The starting design is an 82-residue helical minibinder that lays its first helix across a GIY-YIG nuclease family protein from Nostocales.

Target sequence: MIKSGVIFVISNIGSIGRDIYRISMTKSSKPDEYVSVMTPVVPFPFDIHLKIFSEDAIDTLRLLHQRFYDKRVNIVNERREFFRLSLDEIYRTVEEISQQTGALTILKNERVPQAYEYRRIAAQKKQHSTSKDTDLEENQIA

Starting design: QEEDEEKLEYVIELVEDLMDIILYIFIKNGDPEDVKKIQELFKEPMNDKESVIKALRKLKRIFKDINPDAVDVFDKLLEALQ

Here is the predicted structure of the unmutated complex.
């Protein structure tokens, strides 16, 4: 039985509001597709704050959900993986579990939450007009 | 056969994750008629191939008018059950 997997901490200010995070995991061989497959079912793309490899992802997720039990948005349905808390609290708890278990590897840690897809689109438009000017300056006497 | 059971388990888990996200978002922001349809899907057990296929087809119907790109996701999941 494969116990390893990737835990994702994601947010979506435009779709689900501020200070709400989904903490879930996948055992998929293509973990990078796990969040992207969800994009078409939401109004705005998710922001990924943490991507954590765990040698025992089921147990790691259980520990996180237990530590955040009182922060669950709807406690009637325990299958919901949404929690209202700060990102700092999440990072601190992940670090504590990492130190206690030694089984975690942080693959991605991004504290700049807001609208990742929006910011990429805006940067794309700026890059189109600015990058051409910058490239010309870099290549002017080659 | 063992590979088919692993694929079914994977698809069930992914569909449950998608339904959890969809339900949460639609309760906050969705059209009440769509919320009702999604809540009814959440009440049905999803423990065999037929029930998963039924859920995916209902999700396709709901999302056809909301976001056709979601239909592609559901179609890929249906293909994985083949």
């Amino acid at each position: 039985m494969i116990k390893s997997g990737v835990i994702f901490v994601i947010s979506n200010i435009g779709s689900i509001g501020r200070d709400i995070y989904r903490i879930s995991m996948t055992k998929s061989s293509k973990p990078d597709e796990y969040v992207s497959v969800m994009t078409p079912v939401v109004p705005f793309p998710f922001d990924i704050h943490l991507k954590i490899f765990s040698e025992d992802a089921i147990d790691t997720l259980r520990l996180l959900h237990q530590r955040f039990y009182d922060k669950r948005v709807n406690i009637v349905n325990e299958r919901r993986e949404f929690f209202r808390l700060s990102l700092d609290e999440i990072y601190r708890t992940v670090e504590e579990i990492s130190q206690q278990t030694g089984a975690l590897t942080i693959l991605k840690n991004e504290r700049v939450p807001q609208a990742y897809e929006y910011r990429r689109i805006a940067a794309q438009k700026k890059q189109h007009s600015t990058s051409k000017d910058t490239d010309l300056e870099e290549n002017q006497i080659a | 056969q063992e590979e088919d059971e692993e694929k079914l388990e994977y698809v069930i888990e992914l569909v449950e994750d998608l339904m959890d996200i969809i339900l949460y978002i639609f309760i906050k922001n969705g059209d009440p008629e769509d919320v009702k349809k999604i809540q009814e899907l959440f009440k049905e057990p999803m423990n065999d191939k037929e029930s998963v296929i039924k859920a995916l087809r209902k999700l396709k119907r709901i999302f056809k008018d909301i976001n056709p790109d979601a239909v592609d996701v559901f179609d890929k999941l249906l293909e994985a059950l083949q």

Binder Asp17 and Asp20 form salt bridges with target Arg22, while binder Leu18, Ile21 and Ile22 cover a nonpolar patch around target Met38 and Val41. Further along, binder Tyr24, Ile25 and Lys28 meet target Ile16, and helices 3 and 4 close around target Pro40 and Val41. All structures and outcomes here are computed predictions, not laboratory measurements.

## Mutant 1

With K28E and A70M, the binder is predicted to bind more loosely than the starting design, which remains the incumbent, or best so far. Binder Met70 adds contact with target Val41, but Glu28 loses lysine's hydrogen bond to the target's Ile16 backbone. Binder Ile25 also loses packing, suggesting that this end of the helix loosens.

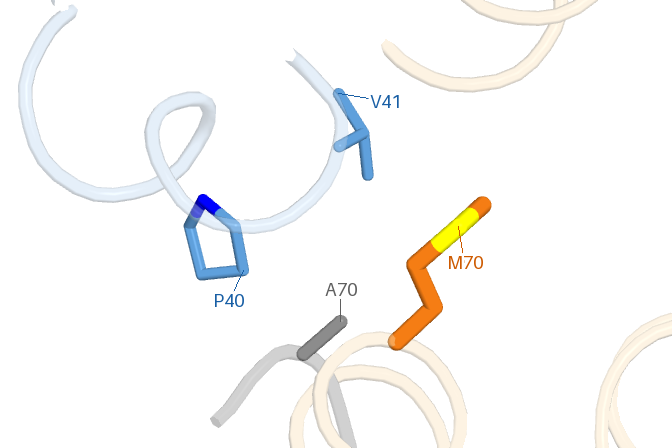
A70M beside target Pro40 and Val41, with the old side chain gray, the new one orange and target residues blue. Dashes in these pictures mark polar contacts in a single prediction; the text goes by what most predictions agree on, which may be fewer bonds.

## Mutant 2

Once I25L and F63K are introduced, predicted binding is about the same, and the incumbent stays. Binder Leu25 gives up target Ile16 and Pro43, and Lys63 only grazes target Val41. New hydrogen bonds from binder Glu13 to target Thr26 and Lys27 may compensate.

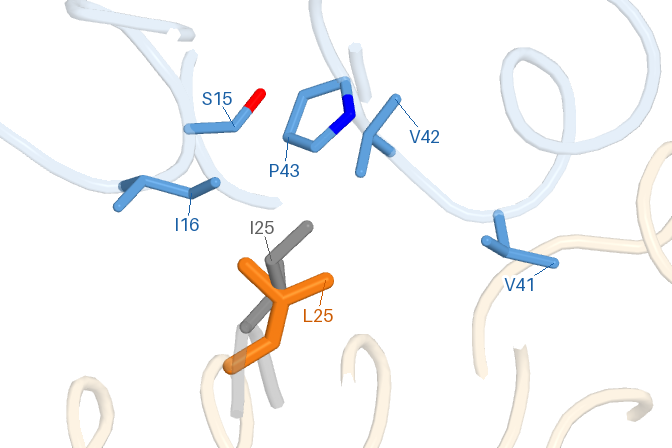
I25L near target Ser15, Ile16, Val42 and Pro43.

## Mutant 3

For D20R with D69G, the computed outcome is a looser binder than the incumbent. No reliable pose emerges. Plausibly, arginine repels target Arg22, formerly a salt-bridge partner, while glycine leaves no side chain against target Pro40.

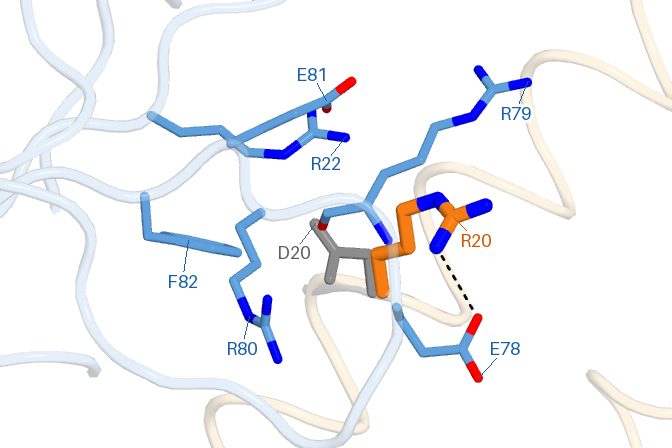
D20R near target Arg22, Arg79 and Arg80.

## Mutant 4

The I25S and K28Y mutant has a far higher predicted affinity and becomes the incumbent. Binder Tyr28 lies along target Gly14 through Gly17, where lysine made a backbone hydrogen bond, while Ser25 only skims isoleucine's former partners. Glycines leave backbone accessible to a flat ring, and serine may give it room to settle, though neither replacement is tested alone.

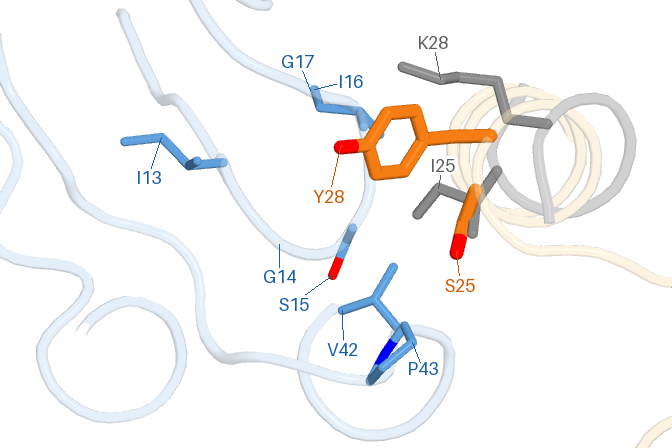
K28Y and I25S beside target Ile13 through Gly17, Val42 and Pro43.

## Mutant 5

With Y24V and S51N, the binder is predicted to bind more tightly, and both replacements carry forward. Binder Val24 loses tyrosine's packing and hydrogen bond with target Val73, keeps target Ile75 and Phe82, and gains Ile16. A compact side chain may fit this nonpolar site better. Binder position 51 makes no lasting contact before or after.

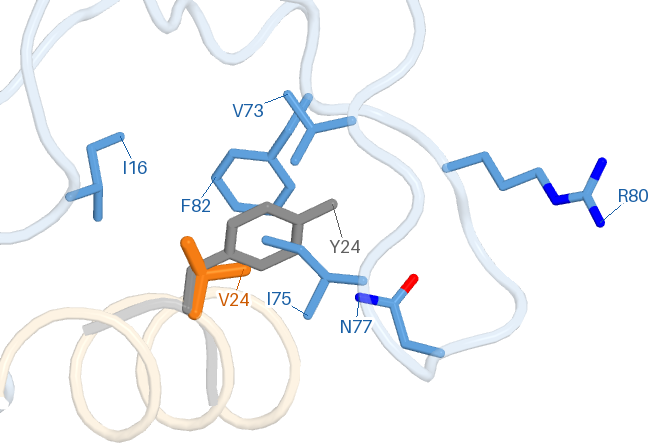
Y24V among target Ile16, Val73, Ile75 and Phe82.

## Mutant 6

Once E16A and L23I are introduced, the design becomes a weaker predicted binder than the incumbent. Binder Ile23 rests more fully against target Val76, but Ala16 cannot keep glutamate's salt bridge to target Arg79. That loss may outweigh the polar contacts gained elsewhere.

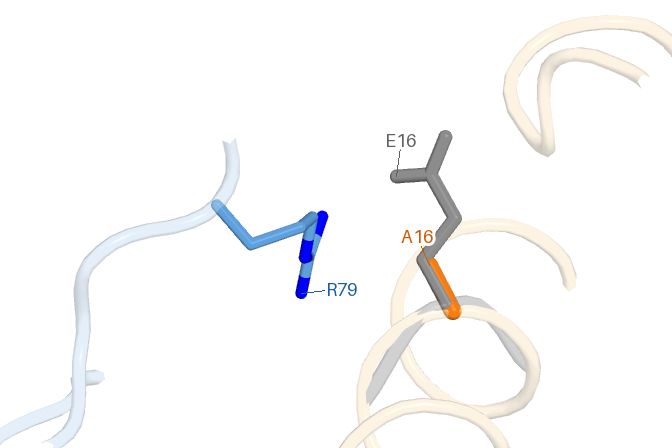
E16A beside target Arg79.

## Mutant 7

For E16G with S25V, the computed outcome is a far looser binder than the incumbent. The bridge from binder position 16 to target Arg79 again disappears, and glycine tends to destabilize helices. Binder Val25 reaches target Pro43, but Tyr28 loses target Gly14 and Ser15, perhaps displaced by the added bulk.

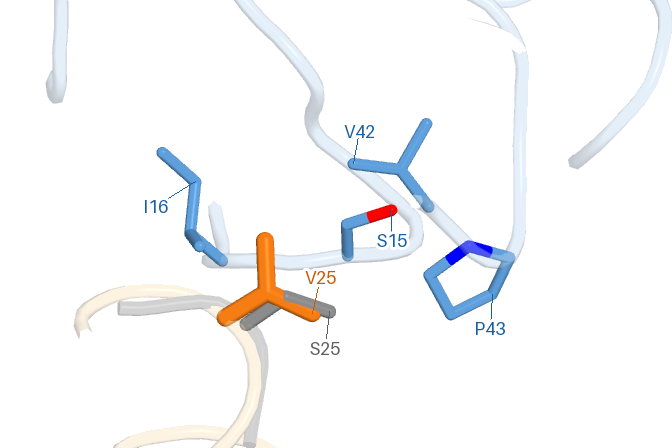
S25V near target Ser15, Ile16, Val42 and Pro43.

## Mutant 8

The I22Q and L23I mutant has a far lower predicted affinity than the incumbent. Its placement is uncertain, so contacts cannot explain the result. Binder Ile22 normally rests on target Val41, a nonpolar partner that probably suits glutamine poorly.

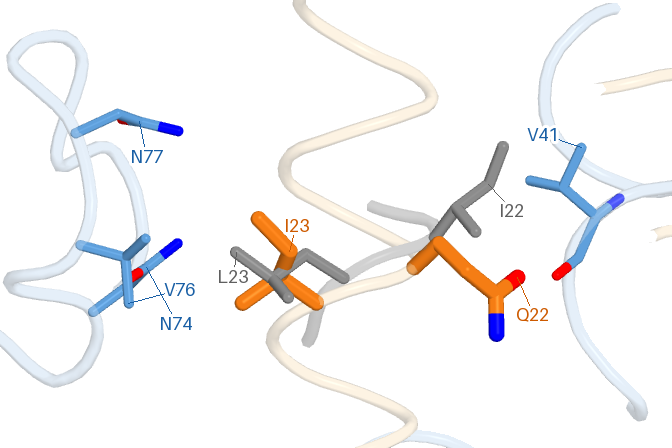
L23I and I22Q near target Val41 and Val76.

## Mutant 9

With D20M and A70N, the binder is predicted to bind far more loosely than the incumbent. Binder Met20 adds packing against target Arg22 and Phe82, but the salt bridges from binder positions 16 and 20 to target Arg79 vanish, a likely cost. Binder Asn70 gains a hydrogen bond to the target's Pro40 backbone as binder Asn67 loses its own.

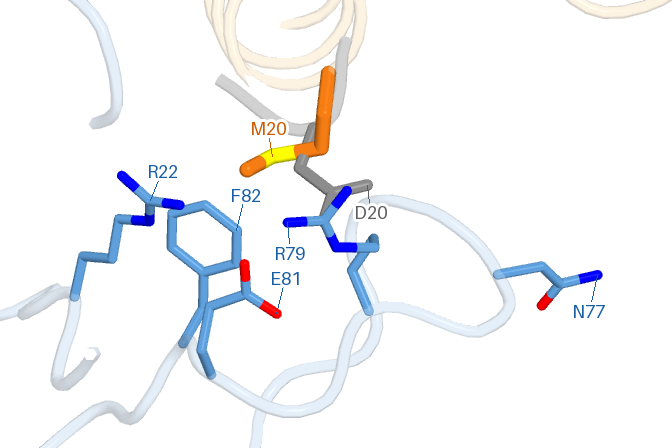
D20M among target Arg22, Arg79 and Phe82.

## Mutant 10

Once I21D and V24M are introduced, the design becomes a far weaker predicted binder than the incumbent. Binder Asp21 forms a salt bridge with target Arg22 but places a charge against target Met38 and Phe46, where shedding water is probably costly. Binder Met24 trades target Ile75 for target Ile20 and Val73.

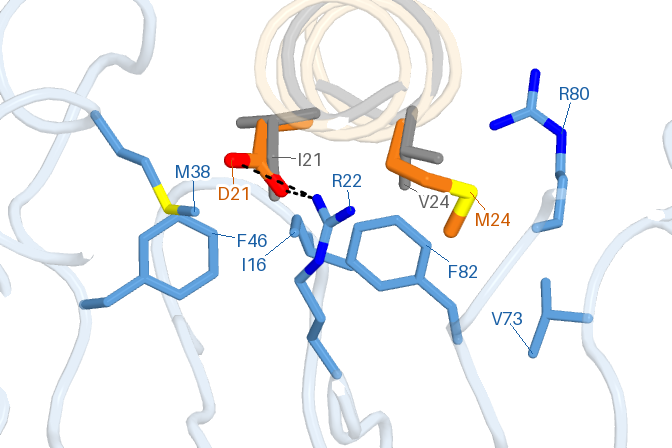
V24M and I21D near target Ile16, Arg22, Met38 and Phe46.

## Mutant 11

For E13K with L77N, the computed outcome is a tighter binder, which becomes the incumbent. Where binder Glu13 merely brushed target Arg79, Lys13 donates hydrogen bonds to the target's Tyr34 and Met25 backbone, although binder Leu14 loses target Val37. These bonds may explain the gain, but an indirect effect of binder Asn77, which makes no stable contact, remains possible.

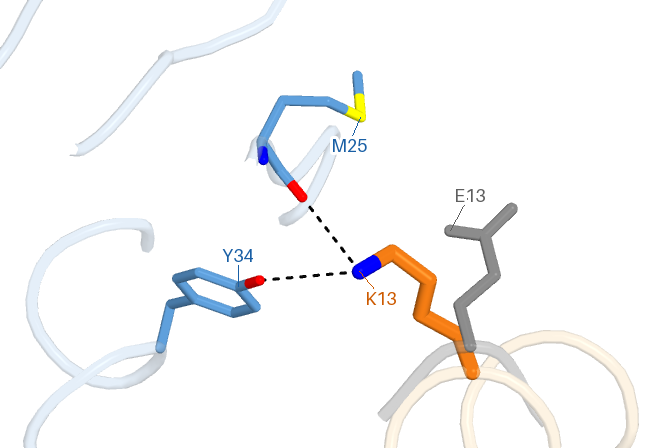
E13K beside target Met25 and Tyr34.

## Mutant 12

The V24F and Y28F mutant has a far lower predicted affinity than the incumbent. Binder Phe24 adds target Ile20 and Val73, while Phe28, lacking the hydroxyl, loses target Gly14. The contacts do not readily explain so large a drop, though a bulky ring at binder position 24 may fit less well than valine.

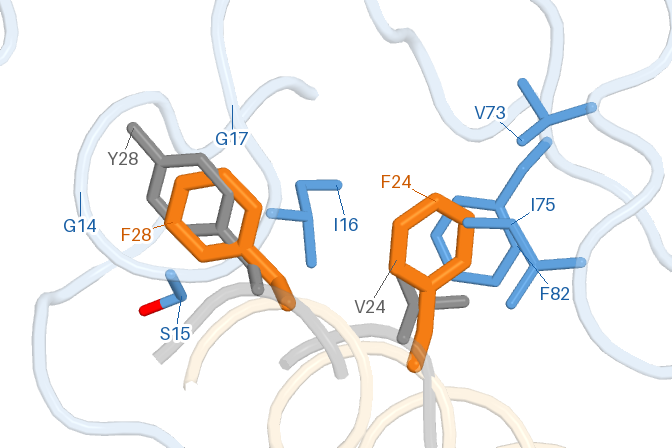
Y28F and V24F near target Gly14 through Gly17, Ile75 and Phe82.

## Mutant 13

With D20E and Y28K, the binder is predicted to bind far more loosely than the incumbent. Binder Glu20 gains a salt bridge to target Arg22 but approaches the like charge of target Glu81. Binder Lys28 loses target Gly14, and binder Lys13 and Ser25 lose hydrogen bonds to target Tyr34 and Ser15. The gains apparently cannot offset these costs.

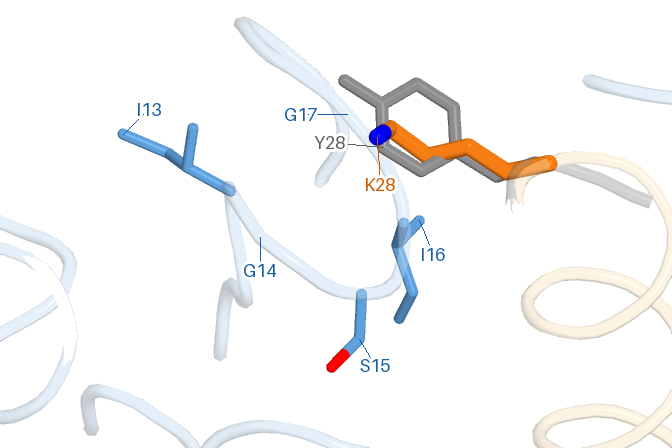
Y28K beside target Ile13 through Gly17.

## Mutant 14

Once Y28M and F74M are introduced, the design becomes a weaker predicted binder than the incumbent. Binder Met28 retains only target Ile16 and Gly17, and Met74 scarcely reaches target Val41. Flexible chains seem to cover these surfaces less well than rings.

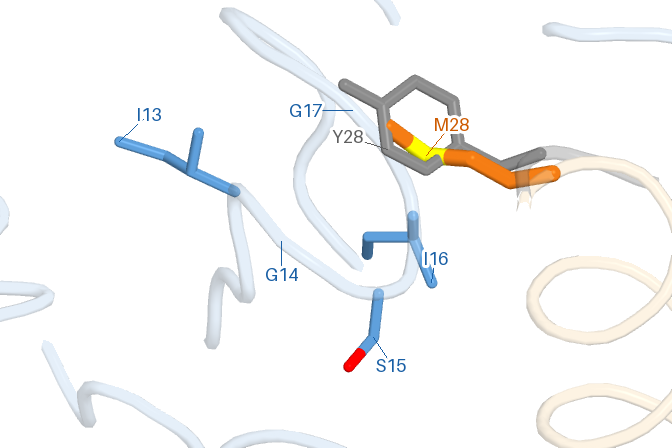
Y28M beside target Ile13 through Gly17.

## Mutant 15

For I21L with A70M, the computed outcome is a far looser binder than the incumbent, with no dependable pose. Binder Ile21 normally nestles among target Arg22, Phe46 and Phe82, and Ala70 against target Pro40. Altered branching or extra bulk could upset these fits.

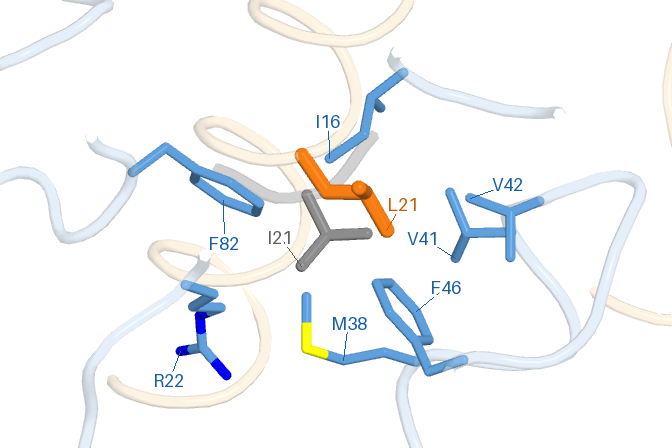
I21L among target Arg22, Met38, Phe46 and Phe82.

## Mutant 16

The L23T and Y28K mutant has a far lower predicted affinity than the incumbent and cannot be placed reliably. It removes the leucine touching target Ile75 and the ring covering target Gly14 through Gly17. Either loss could matter.

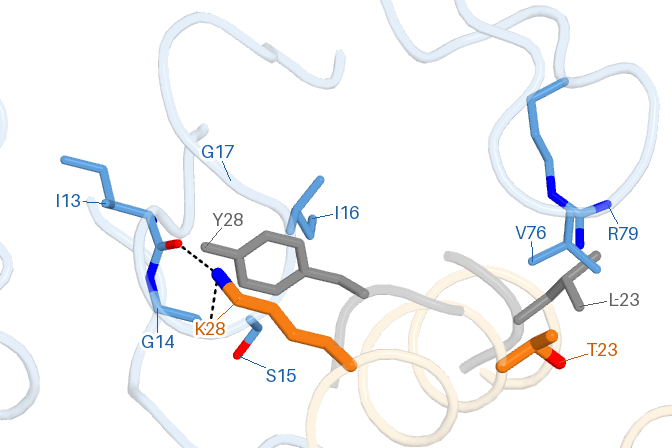
Y28K and L23T near target Ile13 through Gly17 and Val76.

## Mutant 17

With D20Q and F63K, the binder is predicted to bind far more loosely than the incumbent. Binder Gln20, like the aspartate it replaces, makes only glancing contact. Binder Lys63 hydrogen-bonds to the backbone of target Val41, but binder Phe74 loses its hold there, suggesting poorer nonpolar cover.

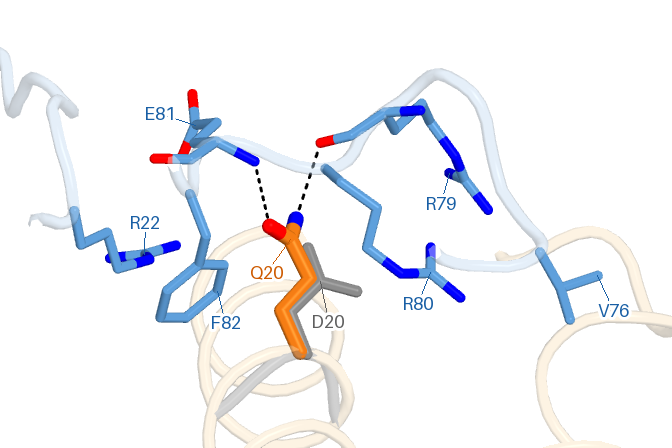
D20Q near target Arg22, Arg80, Glu81 and Phe82.

## Mutant 18

Once D20R and A70K are introduced, the design becomes a far weaker predicted binder than the incumbent. Its pose is unresolved. Binder Arg20 may be repelled by the target's arginines, and Lys70 may crowd target Pro40 where alanine fits.

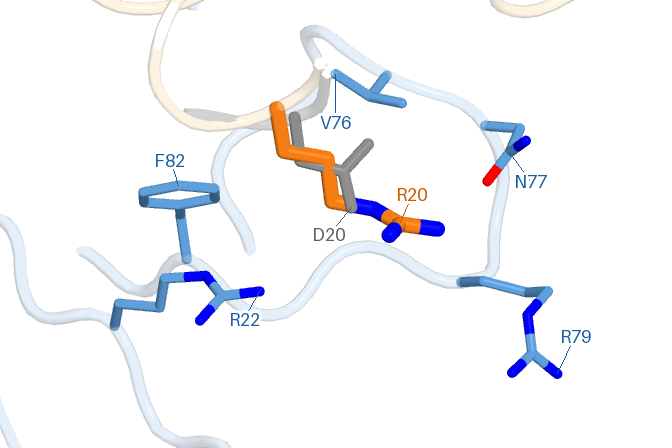
D20R laid onto the incumbent's pose, near target Arg22, Arg79 and Phe82.

## What the target wants

The best design overall is mutant 11, carrying E13K, Y24V, I25S, K28Y, S51N and L77N. Its interface is confidently modelled, and it is predicted to bind far more tightly than the starting design.

Final design: QEEDEEKLEYVIKLVEDLMDIILVSFIYNGDPEDVKKIQELFKEPMNDKENVIKALRKLKRIFKDINPDAVDVFDKNLEALQ

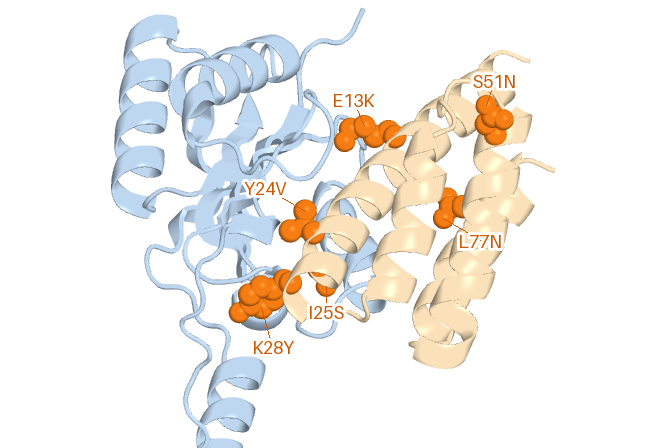
The final complex, with the target pale blue, the binder pale orange and side chains that differ from the start as orange spheres.

Because replacements come in pairs, preferences at single positions are inferences. On the binder's first helix, the predictions favor Tyr28 against target Gly14 through Gly17, with small Ser25 nearby and compact Val24 against target Ile16, Ile75 and Phe82. They favor a nonpolar center of binder Leu18, Ile21, Ile22 and Leu23. Toward the polar end, they favor a hydrogen-bond donor at binder position 13 and keeping the acidic Glu16, Asp17 and Asp20 near the target's arginines. Around target Pro40 and Val41, they favor small binder Ala70, aromatic Phe63 and Phe74, and the hydrogen bond from Asn67.

The predictions argue against positive charge at binder position 20, polar residues at 21 or 22, bulk at 24 or 70, and giving up Tyr28. Extra contacts alone are a poor guide, since several mutants gain them and are still predicted to bind more weakly.